Designing a minibinder against an Imm70 family immunity protein

How can a small protein cover an exposed, water-shy surface while also satisfying the charges around it? That is the problem at this site on an Imm70 family immunity protein from Actinomycetes, where a helix displays tryptophan, tyrosine and valines, with arginines and acidic residues nearby. The binder, 82 residues long, faces it with four strands.

Target sequence: MLESTDGQRLLDLGGHELTHSILSIVTVHLQSLLPQVPLAVQFLRFGTCAASDAQETARQLNLVRDALAQVSPEDAIWDLNDRTVLPPWTGNLSPIVTSCANLYTTSDGRDLLWELVVLLTYASVVETSVRVID

Starting binder sequence: MEEEILDVRAYYVEKNGKFYVLAELRFSDGSPFFVIASAKNGSTEAEDFEIVKAMYENRDYSEEDIEFAKEIALEYQEEANR

A model of the two together, with the target as the first chain:
């Protein structure tokens, strides 16, 4: 679970698997984006973001979202470290999903990447950081 | 603006001498909004809050639509804090 450190915003991702999958897709299908988005990668990997980095991290995460909109959901990669592990939605992809940009949902059914940008935007404006809580 | 709001999450936050209202809205056509507005010096009057950030997807919204979302957020936040 991610939270702003002022405790005002919580986002339940269910674990690390979804953000790891997003990084896997970027690493394999969107390699040319990587030099432009180092803060987004760090955020997706570790779930932490200092207040002073939150605005730029949100901007970079929007670049990731825009690029993922060009990747078919059938090309999603669940785990770069073991490409034989298929995504849990294999064979059951919702018809609403149009790309890897809207493929992921929070535990309460909201657009995961949108909610991550909202969390970082909040953190930037009110000058708070983001951390992982269990 | 849309005919109907399906979901609202609103917050009021005081930080560093500034007051913020925040709203996450979702409309009946599936369009999401997120707005942050702030005021100085403890004001709670809607005209004293200026939009700091607005985020929306799926369509372009006018400045009037964004101001409407701000006023919705202020209304819901006041109700939530009673």
């Amino acid at each position: 679970m991610l939270e702003s450190t002022d405790g005002q915003r919580l986002l339940d991702l269910g674990g690390h698997e979804l953000t790891h999958s997003i990084l896997s897709i970027v690493t394999v299908h969107l390699q040319s984006l990587l030099p432009q988005v180092p803060l987004a990668v760090q955020f997706l990997r570790f779930g932490t973001c200092a207040a002073s980095d939150a605005q730029e991290t949100a901007r970079q995460l929007n670049l990731v979202r825009d690029a993922l909109a060009q990747v078919s959901p059938e090309d999603a990669i669940w785990d770069l470290n073991d490409r034989t592990v298929l995504p849990p939605w294999t064979g059951n992809l919702s018809p609403i999903v149009t790309s890897c940009a809207n493929l992921y949902t929070t535990s309460d059914g909201r657009d995961l990447l949108w909610e991550l940008v909202v969390l970082l935007t909040y953190a930037s404006v009110v000058e708070t950081s983001v951390r992982v809580i269990d | 603006m849309e005919e109907e709001i399906l979901d609202v999450r609103a917050y009021y936050v005081e930080k560093n001498g500034k007051f913020y209202v925040l709203a996450e809205l979702r409309f009946s056509d599936g369009s999401p909004f997120f707005v942050i507005a702030s005021a100085k010096n403890g004001s709670t009057e809607a005209e004293d809050f200026e939009i700091v950030k607005a985020m929306y997807e799926n369509r372009d919204y006018s400045e009037e639509d964004i101001e409407f979302a701000k006023e919705i957020a202020l209304e819901y936040q006041e109700e939530a804090n009673r």

All structures and shifts in binding described here are computed, not measured. Each step alters the current lead, the best design so far, beginning with the starting binder. Changes always refer to the binder, and target residues are marked as such.

1. P32 and F34, on strand 3, both rest against target W114, and F34 also meets target V118. Does P32I+F34I bind more tightly or more loosely than the starting design? Result: Far more loosely, by prediction. No reliable bound structure emerges. Isoleucine may be a poor substitute for an aromatic ring beside the tryptophan, although the two changes cannot be judged separately.

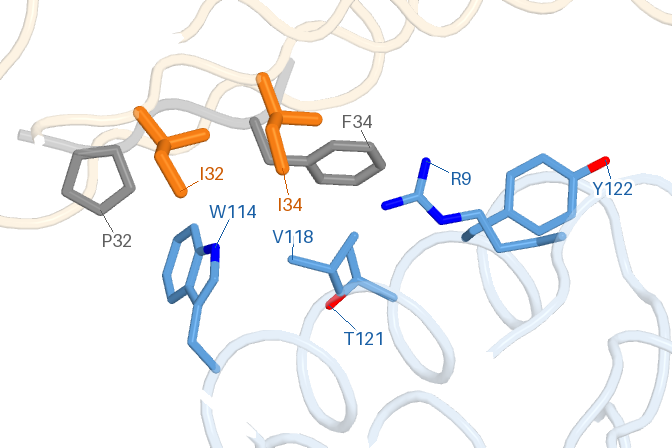
P32I+F34I near target W114, V118 and T121, with old side chains in gray, new ones in orange and target residues in blue. Here and below, any dashes link polar atoms that lie close in one sampled model; the text follows the consensus of the predictions, so the two can differ.

2. V13, on strand 1, touches target Q8 and Y122. Should we expect V13I to leave binding intact or alter it? Result: Alter it, much for the worse in the prediction. The binder can no longer be placed with confidence. Isoleucine adds only one carbon, so space here may be tight.

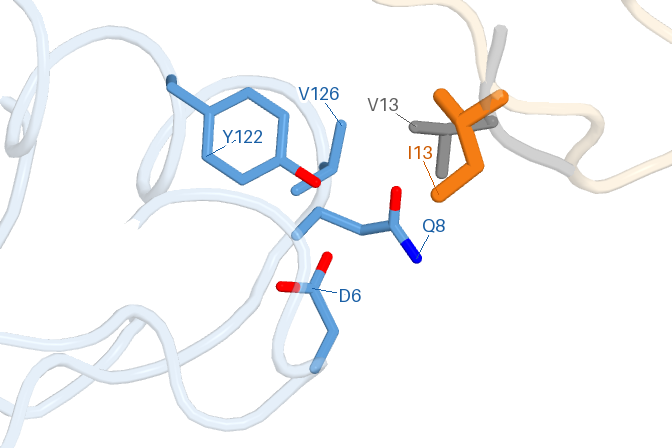
V13I with target D6, Q8, Y122 and V126.

3. I36 on strand 3 lies against target V125, and K53 on strand 4 against target T121. Tighter or looser binding after I36Y+K53E? Result: Predicted to be much looser. There is no dependable complex to inspect. Tyrosine could crowd the helix, or glutamate could suit this spot less well than a long, positive side chain.

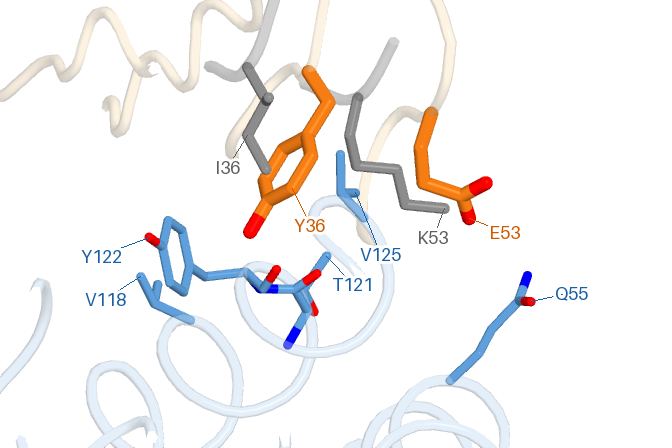
I36Y+K53E with target T121, Y122 and V125.

4. K15 on strand 1 contacts target V126, while P32 sits on target W114. Does K15R+P32K hold the target more tightly or more loosely than the current lead? Result: More tightly, as modelled, and both changes carry forward. R15 hydrogen bonds to the backbone of target V126 and E127 and lies against target V126 and T128. K32 keeps the tryptophan contact and adds a salt bridge to target D111, while binder E24 gains a hydrogen bond to target W114. New polar links at both ends of the helix probably explain the gain, though neither change is tested alone.

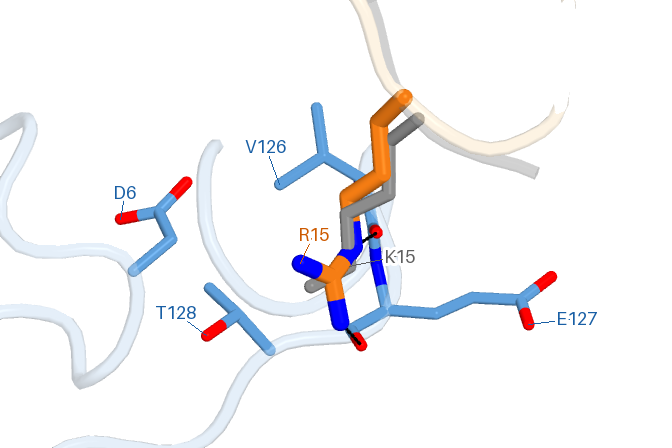
K15R with target D6, V126, E127 and T128.

5. On strand 2, Y20 covers target V125 and V126, and E24 forms a salt bridge with target R9 and a hydrogen bond with target W114, close to the like charge of target E115. F34 meets target W114 and V118. Should Y20F+E24Q+F34P leave binding intact? Result: No, predicted binding falls steeply. The model finds no convincing arrangement of the pair. Glutamine gives up the charge behind the salt bridge, and proline removes an aromatic ring and tends to disrupt strands. Either could mask any effect of losing the tyrosine hydroxyl.

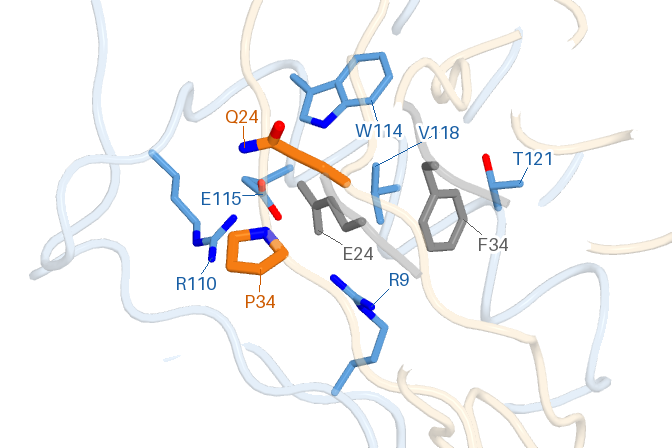
E24Q+F34P laid onto the earlier design's pose, with target R9, W114, E115 and V118.

6. On strand 4, V52 touches target V125, and E57 pairs with target R65 while leaning on target W114 near target D111. Tighter or looser after V52F+E57Y? Result: Looser, in the prediction. F52 still touches target V125, Y57 lies against target R65 and W114, and binder M55 now reaches target V118. The salt bridge is gone, however, and the extra nonpolar surface apparently does not repay it.

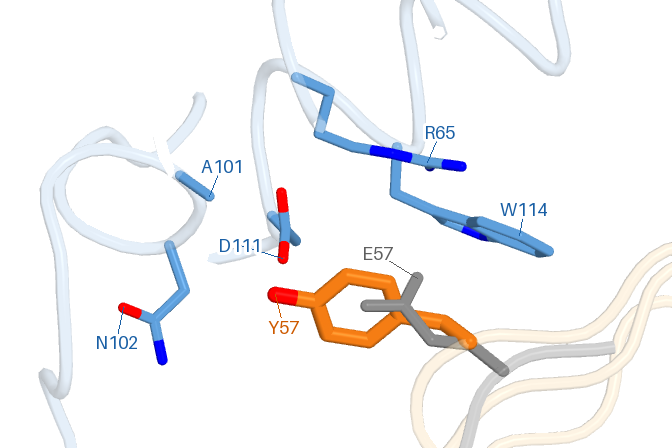
E57Y with target R65, D111 and W114.

7. Y11 on strand 1 only grazes target Q8 and R9, and I36 contacts target V125. Does Y11Q+I36L bind more tightly or more loosely than the current lead? Result: Much more loosely, by computation. No trustworthy binding geometry is found, and the modest original contacts do not explain so large a loss. Tyrosine and isoleucine both suit strands, so replacing them may unsettle the sheet.

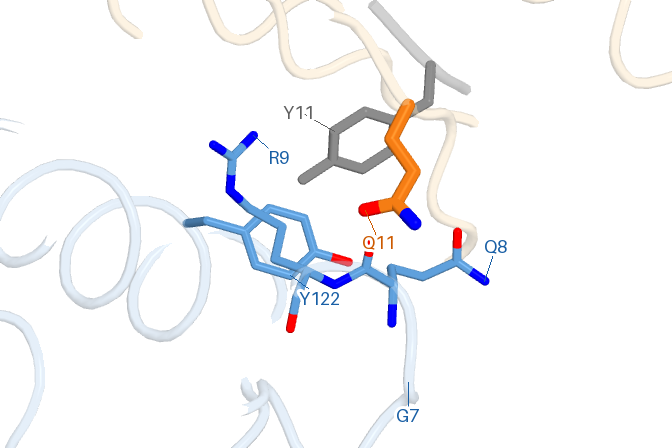
Y11Q laid onto the earlier design's pose, with target Q8, R9 and Y122.

8. I36 rests on target V125, and E57 touches target W114 and forms a salt bridge with target R65. Should we expect I36L+E57R to preserve binding or shift it? Result: Shift it, with a large predicted loss. The binder's position becomes uncertain. Arginine would put a positive charge against target R65, a plausible cause, but I36L also appears in step 7 and may share the blame.

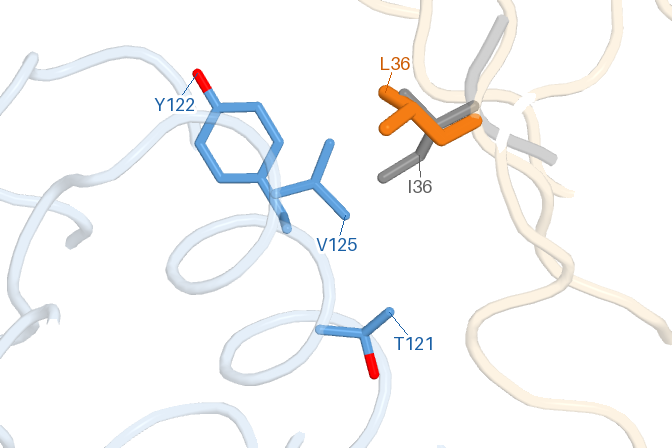
I36L laid onto the earlier design's pose, with target T121, Y122 and V125.

9. K53 lies against target T121. Tighter or looser after K53R? Result: Neither, really, as predicted, so the current lead stays. R53 keeps that contact and extends to target V125. The charge is the same, and the added contact seems to be worth little.

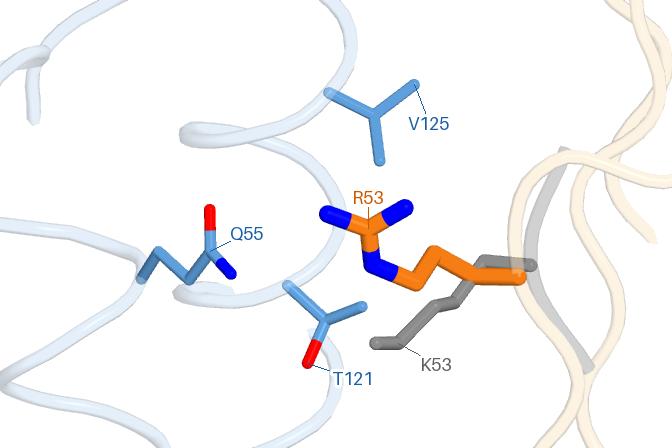
K53R with target Q55, T121 and V125.

10. V13 now touches target Q8, F33 on strand 3 just brushes target W114, and M55 on strand 4 nestles among target W114, V117 and T121. Does V13Y+F33Y+M55F bind more tightly or more loosely than the current lead? Result: Far more loosely, the model predicts. Y13 reaches target Q8, R9 and Y122, Y33 and F55 keep their predecessors' partners, and binder R15 gains a salt bridge to target D6. Yet K32 stops packing against target D111, and E57 against target W114. The larger side chains may push the sheet out of position, so new contacts need not mean a better fit.

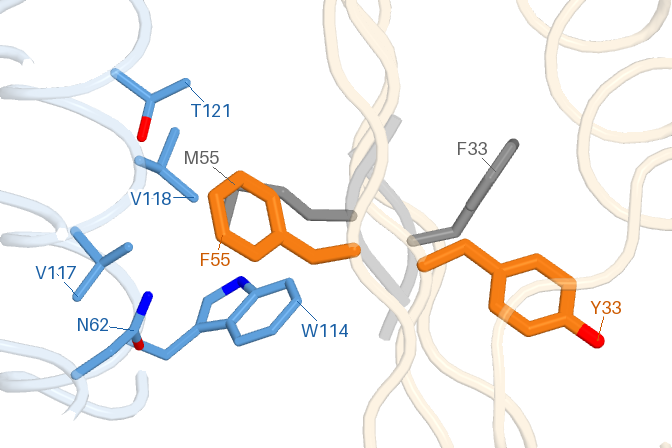
F33Y+M55F with target W114, V117, V118 and T121.

11. F33 has only a glancing contact with target W114. Should F33L leave binding intact or alter it? Result: Alter it, for the better by prediction, and F33L joins the current lead. L33 hardly touches the tryptophan either, so the contacts do not explain the gain. An indirect effect on its binder neighbours, K32 and F34, is possible.

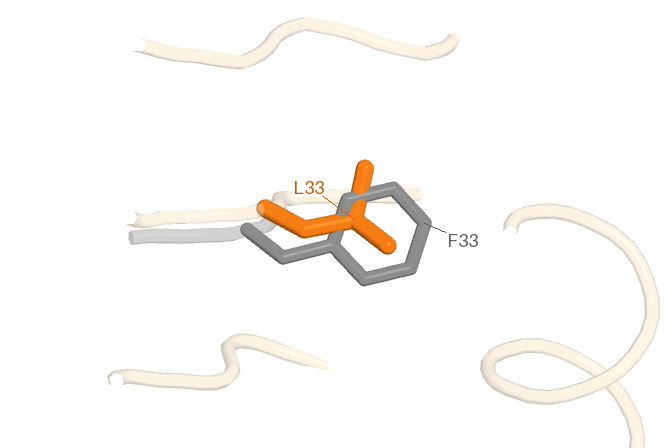
F33L, with no target residue close enough to be drawn.

12. D7 on strand 1 forms a salt bridge with target R110, and M55 now contacts target W114, V117, V118 and T121. Tighter or looser after D7L+M55F? Result: Much looser, as computed. L7 makes no lasting contact, and F55 retains only target W114 and V117. Binder I36 picks up target T121, but binder R9 no longer rests on target R110. As in step 10, a rigid ring may fit less well than flexible methionine, though the lost salt bridge could also matter.

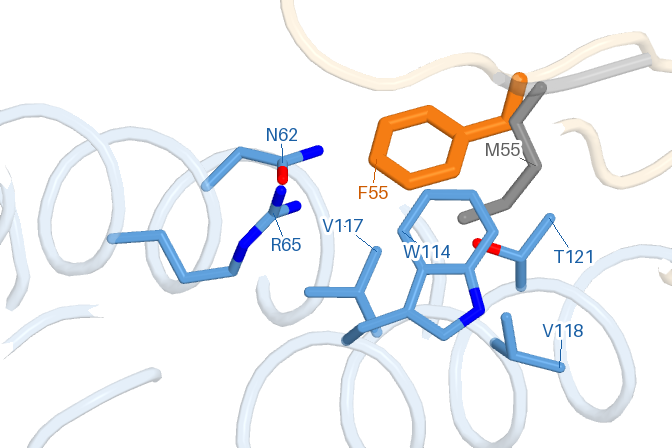
M55F with target W114, V117, V118 and T121.

13. Y20 covers target V125 and V126, while K32 pairs with target D111 and touches target W114. Does Y20R+K32E bind more tightly or more loosely than the current lead? Result: Predicted to bind far more loosely. The partners settle into no credible complex. Glutamate probably repels target D111, and arginine would bring a charge onto two valines that an aromatic ring had covered.

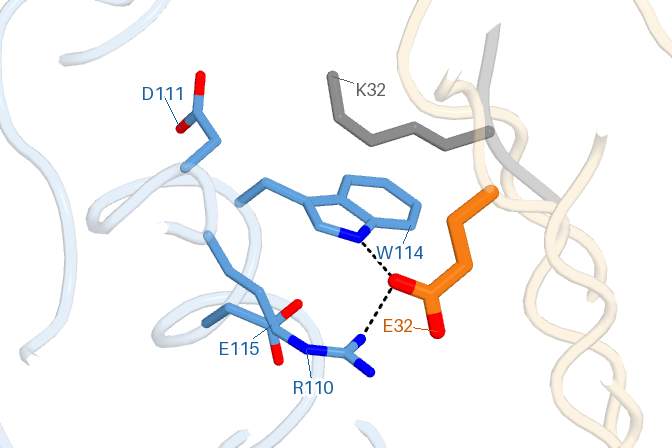
K32E with target R110, D111, W114 and E115.

14. With L33 in place, K53 still contacts target T121. Should we expect K53R to leave binding intact in this setting, or alter it? Result: Leave it intact, the prediction says, and the change is not kept. R53 again reaches target V125, and binder R9 gains a salt bridge to target E115. Such contacts may be too exposed to water to add much.

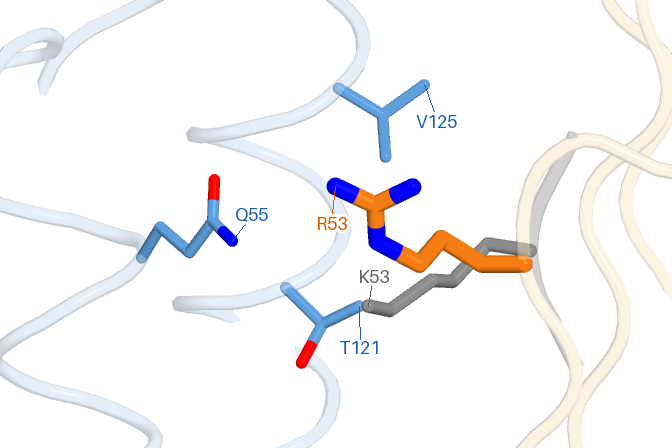
K53R beside target Q55, T121 and V125.

15. Binder R9 on strand 1 touches the like-charged target R110, and R26 on strand 2 sits near it too. M55 contacts target W114, V117, V118 and T121. Tighter or looser after R9L+R26K+M55Q? Result: Looser, as modelled. L9 only skims target R9 and R110, and K26 has no stable partner. Q55 hydrogen bonds to target N62 but lets go of target V118 and T121. Binder Y11 gains a hydrogen bond to target R9, and F34 reaches target T121. Poorer nonpolar packing at position 55 may outweigh both these gains and the relief of charge repulsion.

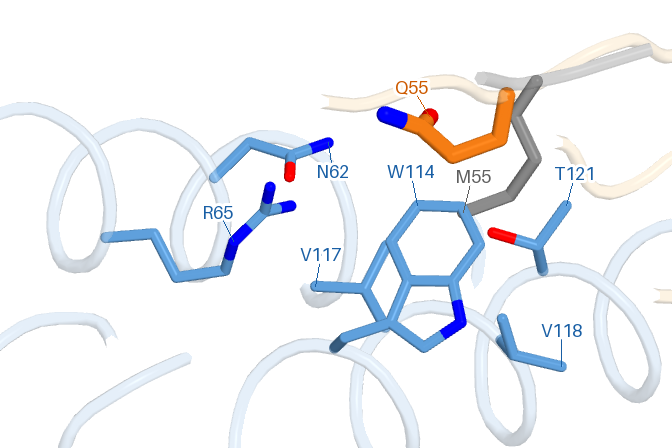
M55Q with target N62, W114, V117, V118 and T121.

16. R15 hydrogen bonds to the backbone of target V126 and E127, and M55 spans the helix from target W114 to T121. Does R15V+M55T bind more tightly or more loosely than the current lead? Result: Far more loosely, by prediction. No bound arrangement can be trusted. Both replacements probably fall short of their partners, and a valine side chain cannot donate hydrogen bonds.

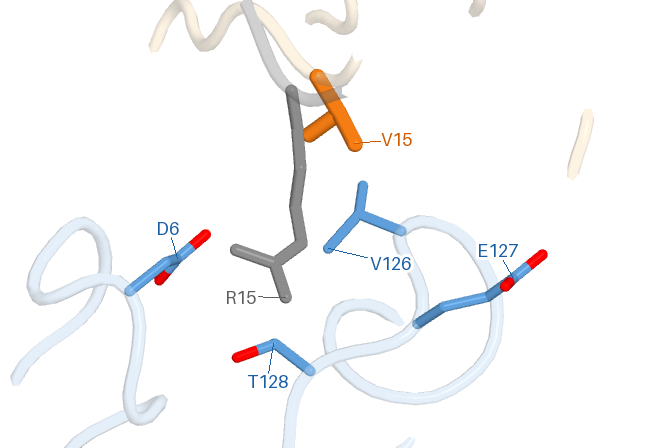
R15V laid onto the earlier design's pose, with target V126, E127 and T128.

17. M55 sits among target W114, V117, V118 and T121. Should M55L preserve binding or shift it? Result: Preserve it, in the model, and the current lead keeps methionine. L55 loses target V117 but holds the others. A nonpolar side chain of similar size appears to be enough here.

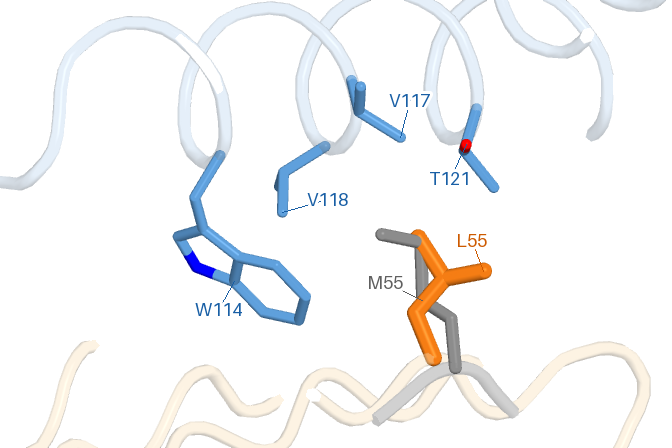
M55L with target W114, V117, V118 and T121.

18. K53 touches target T121, whereas binder Y61, in a loop, and binder D65, in helix 1, have no persistent contact with the target. Tighter or looser after K53R+Y61F+D65E? Result: Predicted to be tighter, and all three changes carry forward. R53 contacts target T121 and V125. Binder D7 loses its salt bridge to target R110, and binder R26 is no longer near that positive charge. The contacts offer no clear explanation. Since K53R alone is neutral twice, the other changes may help through the binder's own fold, alone or together with the arginine.

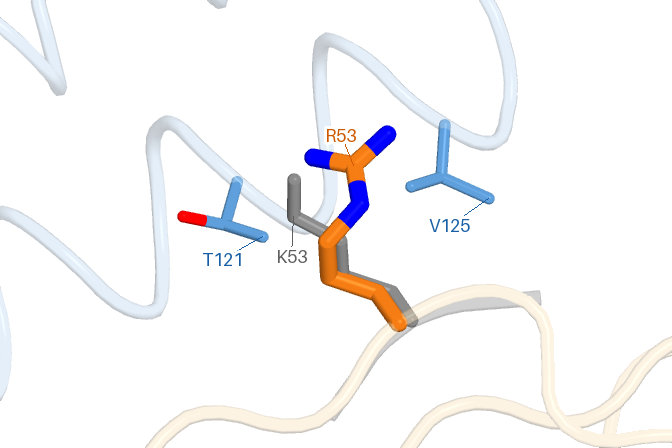
K53R with target T121 and V125.

19. R15 grips the backbone of target V126 and E127, Y20 covers target V125 and V126, and E24 engages target R9, W114 and V118. Does R15E+Y20A+E24D bind more tightly or more loosely than the current lead? Result: Much more loosely, as computed. E15 and A20 lose steady contact. D24 keeps the hydrogen bond to target W114 and stays near the like-charged target E115, but loses target R9 and V118. Binder D7 and Y11 find new partners, while V13 leaves target Q8 and R53 leaves target V125. The likely cause is that several anchors go at once.

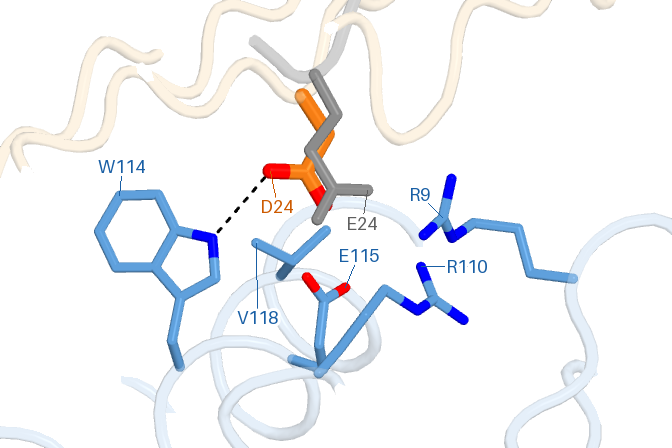
E24D with target R9, W114, E115 and V118.

The best design overall comes from step 18. It carries K15R+P32K+F33L+K53R+Y61F+D65E, has a confidently modelled interface, and is predicted to bind far better than the starting binder.

Final binder sequence: MEEEILDVRAYYVERNGKFYVLAELRFSDGSKLFVIASAKNGSTEAEDFEIVRAMYENRDFSEEEIEFAKEIALEYQEEANR

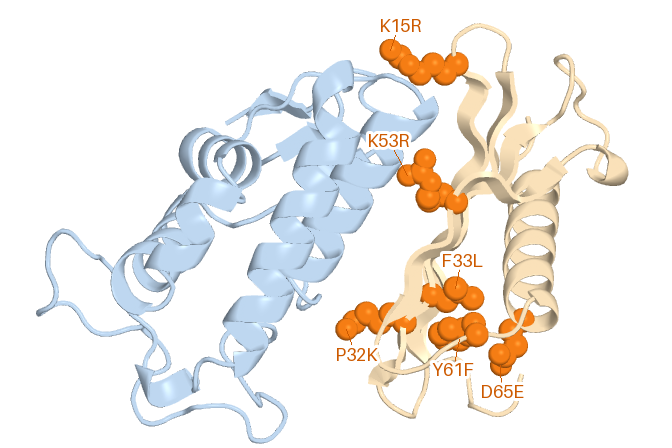
The whole final complex, with the target in pale blue, the binder in pale orange and side chains that differ from the start as orange spheres.

What does this target want from a binder? The predictions favor a closely fitted, largely nonpolar cover for its helix. Binder F34 and M55 meet target W114 and V118, L22 meets target Y122, and Y20 and I36 meet target V125. Position 55 accepts methionine or leucine, position 53 takes lysine or arginine, and position 13 does best with the small valine.

Around that core, the predictions favor long polar side chains matched to their partners: R15 for the backbone of target V126 and E127, K32 for target D111, E24 for target R9 and W114, and E57 for target R65. They also favor L33, and F61 and E65 in combination with R53, for reasons the contacts do not reveal.

The clearest thing to avoid is extra bulk at position 13, where isoleucine alone brings a large predicted loss. The other warnings come from combined changes and are less certain. The predictions disfavor designs that reverse the charge at 15, 32, 53 or 57, shorten or neutralize E24, remove the aromatic ring at 20 or 34, replace I36, or put an aromatic or polar side chain at 55.